# Nanobody mutations against a Pseudoalteromonas orphan protein

The target is an orphan protein from Pseudoalteromonas.

Target sequence: MTDNFKILDDLTKEINEGAGYHNLPIELLMTPDFIKTHSCFTDFECLLLSSRLKDKYTTNSDLYSSAEWDLFISKNTNVNSWRELRIKAAIIYVKSRLPHQL

Starting nanobody sequence: QVQLVESGGGMVQPGGSLRLSCAASGFTFSRYYMSWVRRAPGKGPEWVSYILPEPDISDYADSVKGRFTISRDNAKNTLYLQMNSLKPEDTALYYCAREKRIGPPKPTWIWGQGTQVTVSS

Predicted starting complex, target first:
């Protein structure tokens, strides 16, 4: 009984996990280790909440595209802009995913 | 429905140049980092280059650095590889690649059919 349901459940999880392949979500890029390396905060949620900007915007997308967020990042991290922070995180992510052996 | 179609390969002499293209469809191309990978005869796949959604951010394997240039046109959903100063050891089937899914355990990739590059005198 459980073997058939486990097979279906595993397939459903695999499809759902594939849903994230379309982009590099902020949560995937902004790991605790990355945030600790580039700021005094322990993780991205702490950085975000410390800005006191989350409640000013309807969506996180609106927040992250704002000049207020960009300025906060420049003042509270070791990089000069939100774009630079995202790019540094993306490079680390990509390098960890490349085929290491050929 | 994700599709990657490579083209532009061919036979060239050592020192020659080729430009590869990869037409992408079935996904939001501009949101993905993309890679070129090659497979030489009798060898496993070798990573060649990657480029971020930000087209000015890219990197190369040491074996091709300075000779190859990766680029992308996000408006045309197309990835490119300009190959200059080609050597016989660049002979391979070249694939455009996209990560299939995000997260652990290890990455899996979506590949095109590949385009053959042959460098011989």
């Amino acid at each position: 009984m459980t073997d058939n349901f486990k097979i279906l459940d595993d397939l459903t999880k695999e499809i759902n996990e594939g849903a994230g392949y379309h982009n590099l979500p902020i949560e995937l890029l902004m790991t605790p280790d990355f945030i600790k390396t580039h700021s005094c905060f322990t993780d991205f949620e702490c950085l975000l909440l410390s800005s006191r900007l989350k409640d000013k915007y309807t969506t996180n997308s609106d927040l992250y595209s704002s000049a207020e967020w960009d300025l906060f990042i420049s003042k509270n991290t070791n990089v000069n802009s939100w774009r630079e922070l995202r790019i540094k995180a993306a490079i680390i992510y990509v390098k960890s995913r490349l085929p290491h052996q050929l | 429905q994700v599709q990657l179609v490579e083209s532009g390969g061919g036979m060239v002499q050592p020192g020659g140049s080729l430009r590869l293209s990869c037409a992408a469809s079935g996904f939001t191309f501009s949101r993905y980092y993309m890679s070129w990978v090659r497979r030489a005869p009798g060898k496993g796949p070798e990573w060649v280059s990657y480029i971020l959604p930000e087209p000015d951010i890219s990197d190369y394997a040491d074996s091709v650095k300075g000779r190859f240039t990766i680029s992308r046109d996000n408006a045309k959903n197309t990835l490119y590889l300009q190959m200059n100063s080609l050597k016989p050891e660049d002979t391979a089937l070249y694939y455009c690649a996209r990560e299939k899914r995000i997260g652990p355990p290890k990455p899996t990739w979506i590949w095109g059919q590949g385009t053959q590059v042959t460098v011989s005198s």

All structures and binding outcomes here are computed predictions, not measurements.

## Y33I, R98T and I102L

With Y33I, R98T and I102L, the nanobody's predicted grip loosens sharply. Originally, binder Y33 rests against target L24, Y93 and V94, binder I102 meets target P25 and L28, and binder R98 grazes target H22. The variant has no reliable pose, so no single mutation can be blamed.

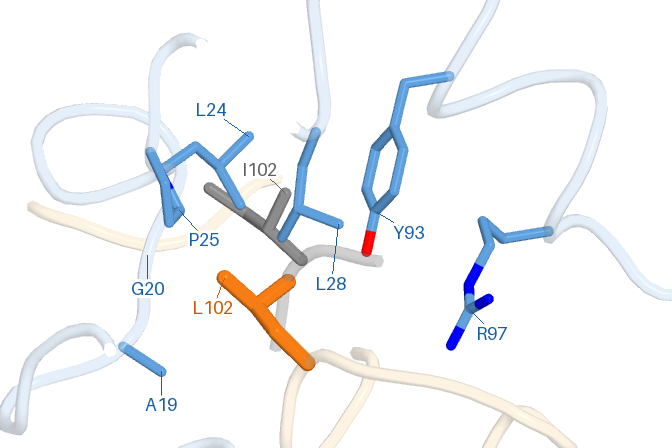
I102L near target L24, P25 and L28, with the old side chain gray, the new one orange and target residues blue. Each close-up shows one of several predicted models, with close polar atoms joined by dashes; the text goes by what most predictions agree on, which may be fewer bonds.

## D59W

D59W is predicted to weaken binding. The aspartate lightly touches target K95, whereas tryptophan finds no stable partner. The binder shifts and loses salt bridges to target R83 and R86, suggesting that the bulky ring is poorly accommodated.

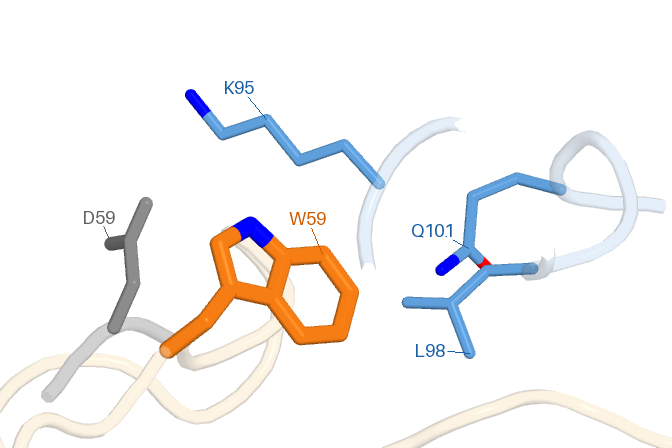
D59W beside target K95, L98 and Q101.

## P104S

The binder bearing P104S is expected to stick far worse than the incumbent, still the starting design. P104, in CDR3, only brushes target R97, and the serine variant cannot be placed confidently. So slight a contact does not explain the loss.

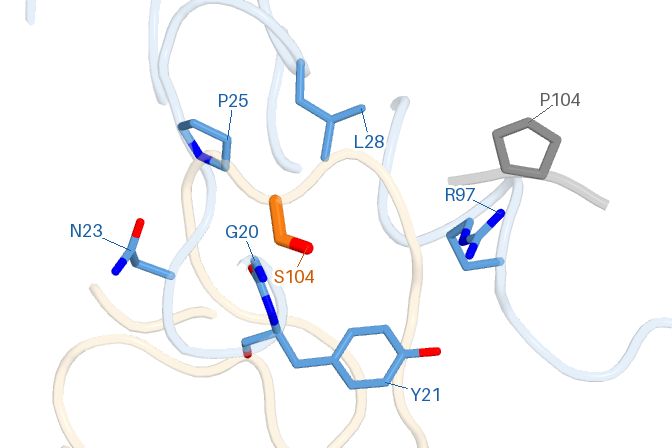
P104S overlaid on the earlier pose, near target P25, L28 and R97.

## Y32N

Relative to the incumbent, Y32N makes the modelled interaction stronger. In CDR1, tyrosine lies against target H22 and hydrogen-bonds to its backbone. Asparagine instead contacts and hydrogen-bonds to target N23, which may suit a short amide. The pose shifts, bringing binder R101 against target N16 and reducing packing on target Y93. Y32N is carried forward.

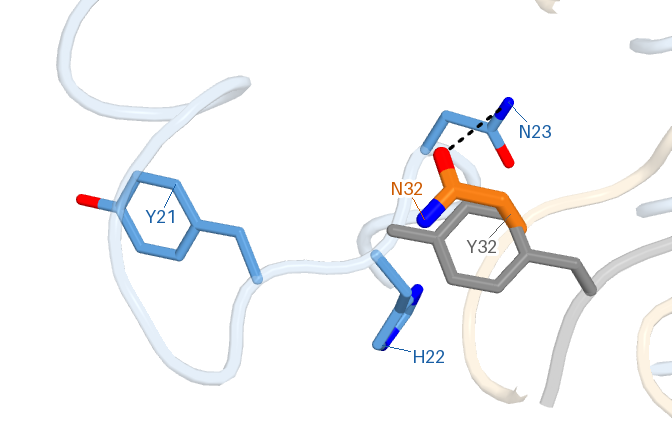
Y32N beside target Y21, H22 and N23.

## R31H

The R31H variant's predicted binding parallels the incumbent's. In CDR1, arginine lies against target Y21 and H22, while histidine keeps only Y21. Binder I102 trades target P25 and L28 for L24, and the contact with target N16 disappears. R31 stays.

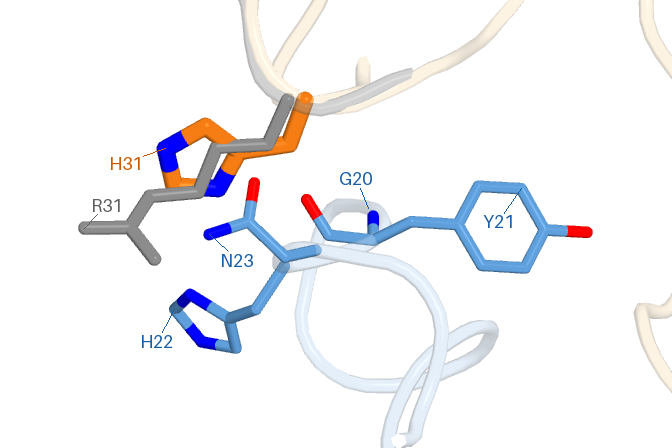
R31H beside target Y21, H22 and N23.

## R31Y

The computed grip of the R31Y variant neither tightens nor loosens. Tyrosine keeps target H22 and exchanges packing on target Y21 for a main-chain hydrogen bond with N23. Binder I102 again moves to target L24, and binder L52 leaves target A90. Gains and losses appear to cancel, and the incumbent stands.

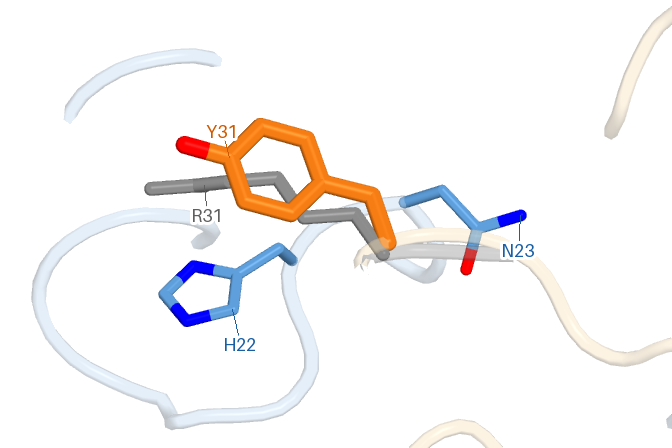
R31Y near target H22 and N23, with the old binder overlaid on the new pose.

## Y50S, E54R and R101Y

Together, Y50S, E54R and R101Y are predicted to weaken binding greatly. In the incumbent, binder Y50 covers target V94 and L98, binder E54 pairs with target R86, and binder R101 meets target N16. Shrinking an aromatic residue and reversing a paired charge could both hurt, but the variant yields no dependable pose.

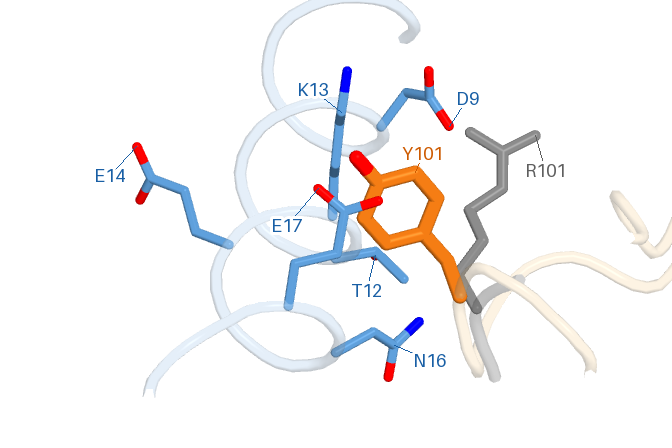
R101Y overlaid on the earlier pose, near target K13, N16 and E17.

## R101N

The binder bearing R101N is expected to stick about as well as the incumbent. This CDR3 position gives up target N16 and only skims target R97 in a shifted pose, so the arginine's packing seems dispensable. The mutation is not kept.

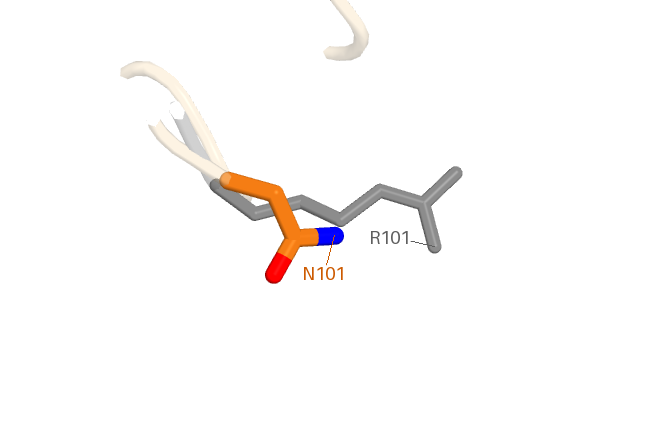
R101N with the old binder overlaid on the new pose and no target residue close enough to draw.

## P104A

P104A makes the predicted interaction stronger than the incumbent's. Both proline and alanine hydrogen-bond through their backbone to target R97. The pose shifts, binder I102 exchanges target L28 for L24, and binder R101 leaves target N16. Alanine may let CDR3 settle differently, but removing proline is not sufficient, since serine fares badly in the starting design. P104A joins Y32N in the incumbent.

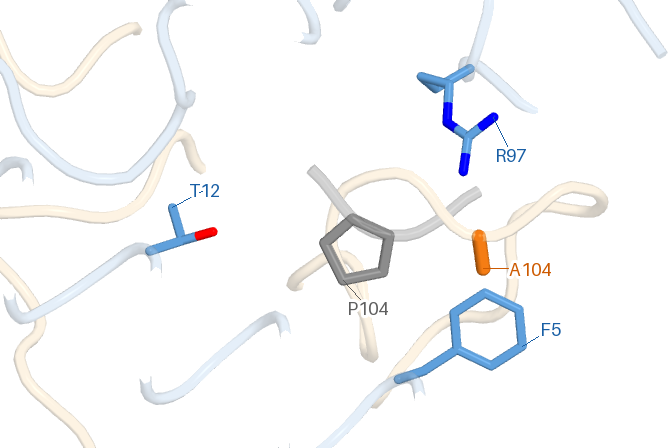
P104A near target F5, T12 and R97.

## R31S

The R31S variant's modelled binding matches the incumbent's. Serine preserves the contact with target H22 but loses the main-chain hydrogen bond that arginine now makes with target N23. A long side chain seems unnecessary in this pose, though R31 is retained.

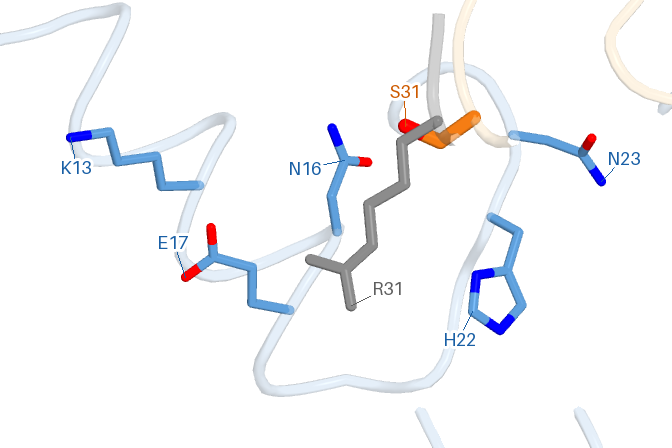
R31S near target E17, H22 and N23.

## R31S, N32Y and K100D

With R31S, N32Y and K100D, the predicted grip is essentially unchanged. Binder S31 again keeps only target H22. Binder N32 now just grazes target N23, which may explain why its reversal is tolerated, although the restored tyrosine has no stable partner. Neither residue at binder position 100 engages steadily, while binder Y33 regains target Y93. The incumbent stands.

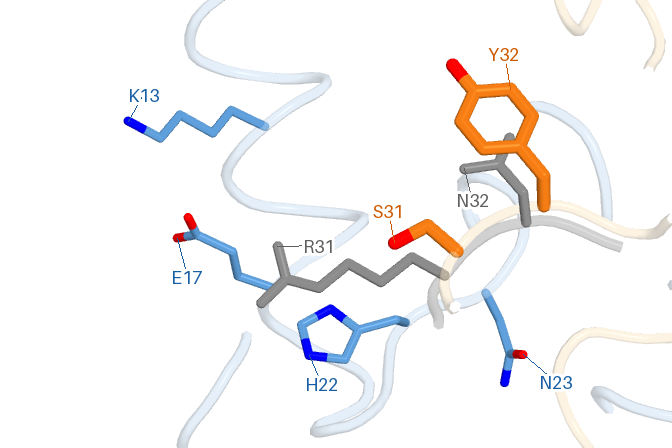
R31S and N32Y near target K13, E17, H22 and N23.

## R31S, S35G and G103M

Combining R31S, S35G and G103M is predicted to weaken binding severely. Binder S31 makes only glancing contacts, and G35 loses a faint touch on target L98. Methionine reaches target L24, P25 and L28, but the pose shifts, and target Y93 loses its hydrogen bonds to binder positions 103 and 99. Added bulk may displace CDR3, although this variant does not isolate G103M.

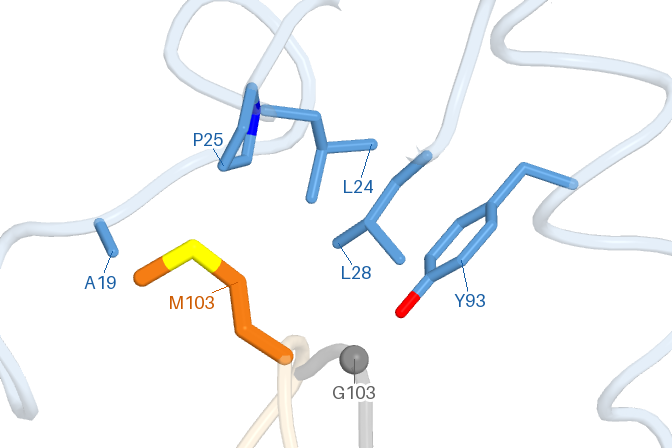
G103M near target L24, P25, L28 and Y93, with the old binder overlaid on the new pose.

## R31Y, I57W and E99V

The binder bearing R31Y, I57W and E99V is expected to stick far worse than the incumbent. No trustworthy pose emerges. Valine cannot reproduce binder E99's hydrogen bond to target Y93 or its salt bridge with target R97, and tryptophan may crowd target I87 and I91, where binder I57 sits. R31Y alone is tolerated in an earlier design, so suspicion falls on the other two.

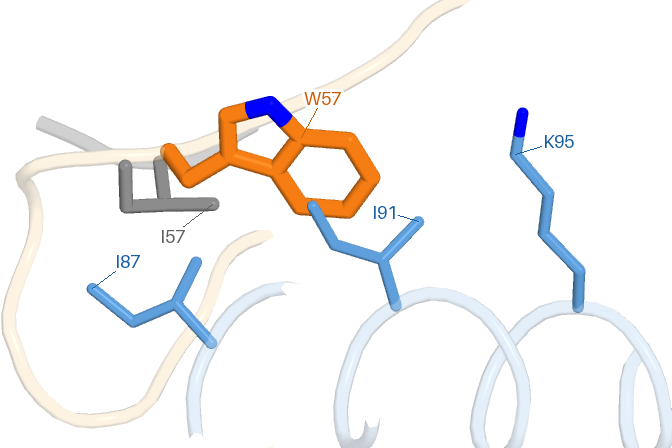
I57W overlaid on the earlier pose, near target I87, I91 and K95.

## R101I, G103E and W109D

Relative to the incumbent, R101I, G103E and W109D make the computed interaction much weaker. In the incumbent's CDR3, R101 pairs with target D9, G103 hydrogen-bonds to target Y93, and W109 covers target R97, L98 and P99. Aspartate would replace that broad aromatic surface poorly, but the pose is uncertain and the three effects cannot be separated.

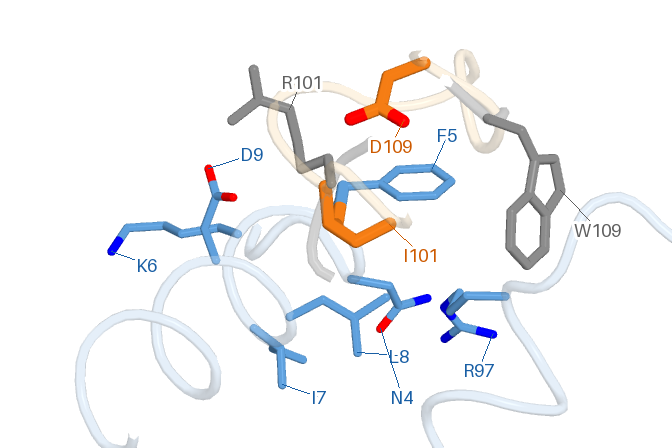
R101I and W109D near target F5, D9 and R97.

## E54D, R101D and K106V

The variant with E54D, R101D and K106V outperforms the incumbent in predicted binding. In CDR2, E54 rests on target I87. After a shift in pose, the shorter D54 forms a backbone hydrogen bond to target Y21 and takes over the salt bridge to target R83 from binder D56.

Binder position 101 loses its salt bridge with target D9, and both D101 and V106 only brush target R97, as K106 does. Less positive charge may suit this arginine-rich site, but no mutation can be credited alone. All three are carried forward.

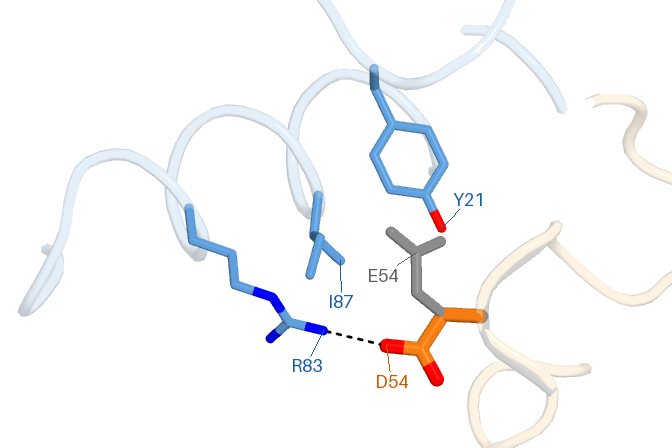
E54D near target Y21, R83 and I87, with the old binder overlaid on the new pose.

## P107Q

The predicted grip of the P107Q variant loosens greatly. Glutamine keeps proline's contact with target R97 and adds a hydrogen bond to its backbone, yet binder W109 loses its packing on that arginine. Proline may hold CDR3 in a shape worth more than the added bond.

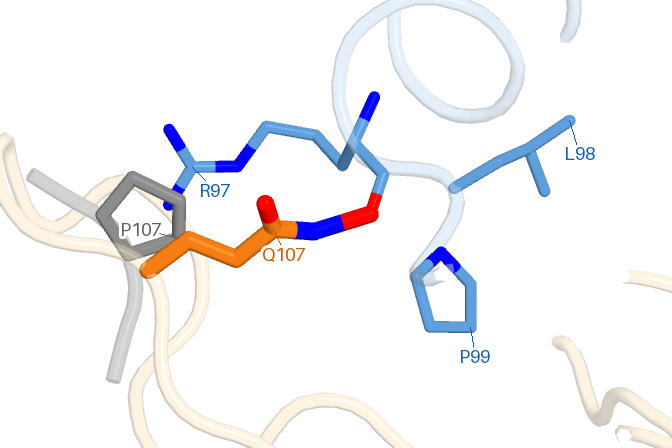
P107Q beside target R97, L98 and P99.

## G103I

G103I is predicted to weaken binding sharply. Isoleucine gains hydrophobic contacts with target L11, I15 and L28, but binder positions 103 and 99 lose their hydrogen bonds to target Y93, as in the methionine variant. Bonds to target Y21 and N23 also disappear, and new backbone bonds from binder D101 and I102 do not compensate. The loop's fit probably depends on glycine's small size or flexibility.

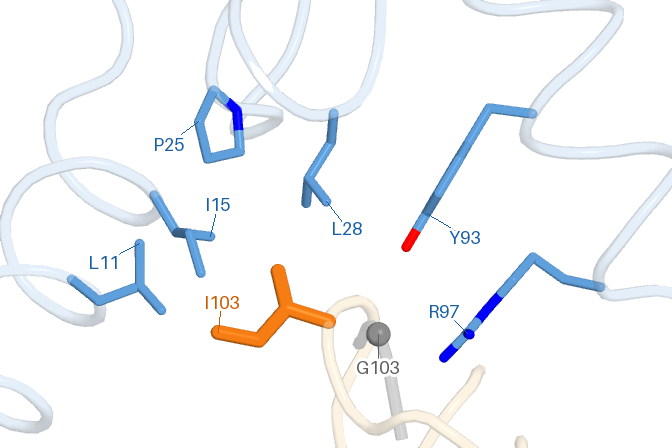
G103I near target L11, I15, L28 and Y93, with the old binder overlaid on the new pose.

## R31S on the updated incumbent

The binder bearing R31S is now expected to stick far worse than the incumbent. Serine keeps the main-chain bond with target N23 but loses target H22. The pose shifts, breaking the hydrogen bonds from binder N32 to target N23 and from binder D54 to target Y21. Given its earlier neutrality, the mutation's cost apparently depends on the surrounding sequence.

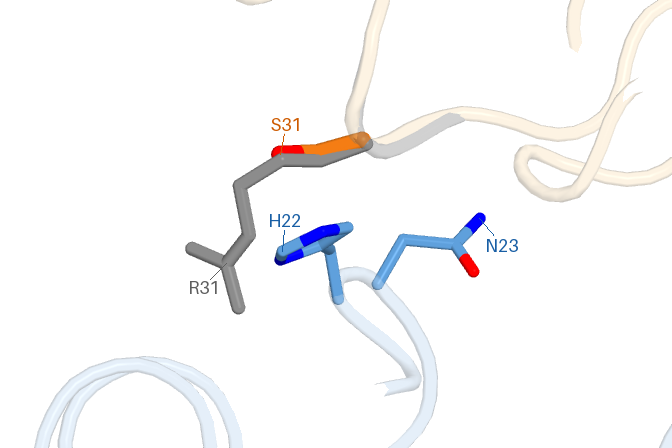
R31S near target H22 and N23, with the old binder overlaid on the new pose.

## Y32N, E54D, R101D, P104A and K106V combined

The best design carries these five mutations. It has a confidently modelled interface and is predicted to bind far better than the starting nanobody.

Final sequence: QVQLVESGGGMVQPGGSLRLSCAASGFTFSRNYMSWVRRAPGKGPEWVSYILPDPDISDYADSVKGRFTISRDNAKNTLYLQMNSLKPEDTALYYCAREKDIGAPVPTWIWGQGTQVTVSS

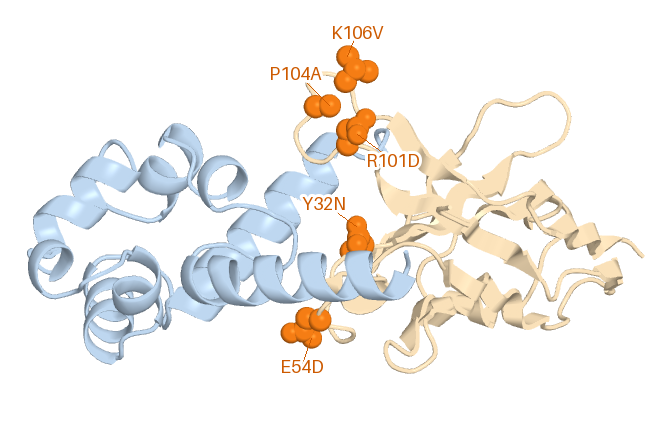
The final complex, with the target pale blue, the binder pale orange and side chains that differ from the start as orange spheres.

## What the target favors

The predictions favor a CDR3 fitted around target Y93 and R97. An acidic binder E99 engages both, the backbones of small G103 and A104 supply hydrogen bonds, and nonpolar I102, P107 and W109 provide packing.

Along the target's hydrophobic stretch from I87 to L98, the favored design places aliphatic I57 and aromatic Y33, W47 and Y50, though none is tested alone. Binder aspartates 54 and 59 flank them, pairing with target R83 and K95. At target H22 and N23, the models favor binder R31 and a short amide at position 32, whose importance varies with the rest of the design.

The predictions argue against bulk at binder positions 59 and 103, serine at 104 and glutamine at 107. New contacts tend not to pay when they displace existing ones at target Y93 and R97.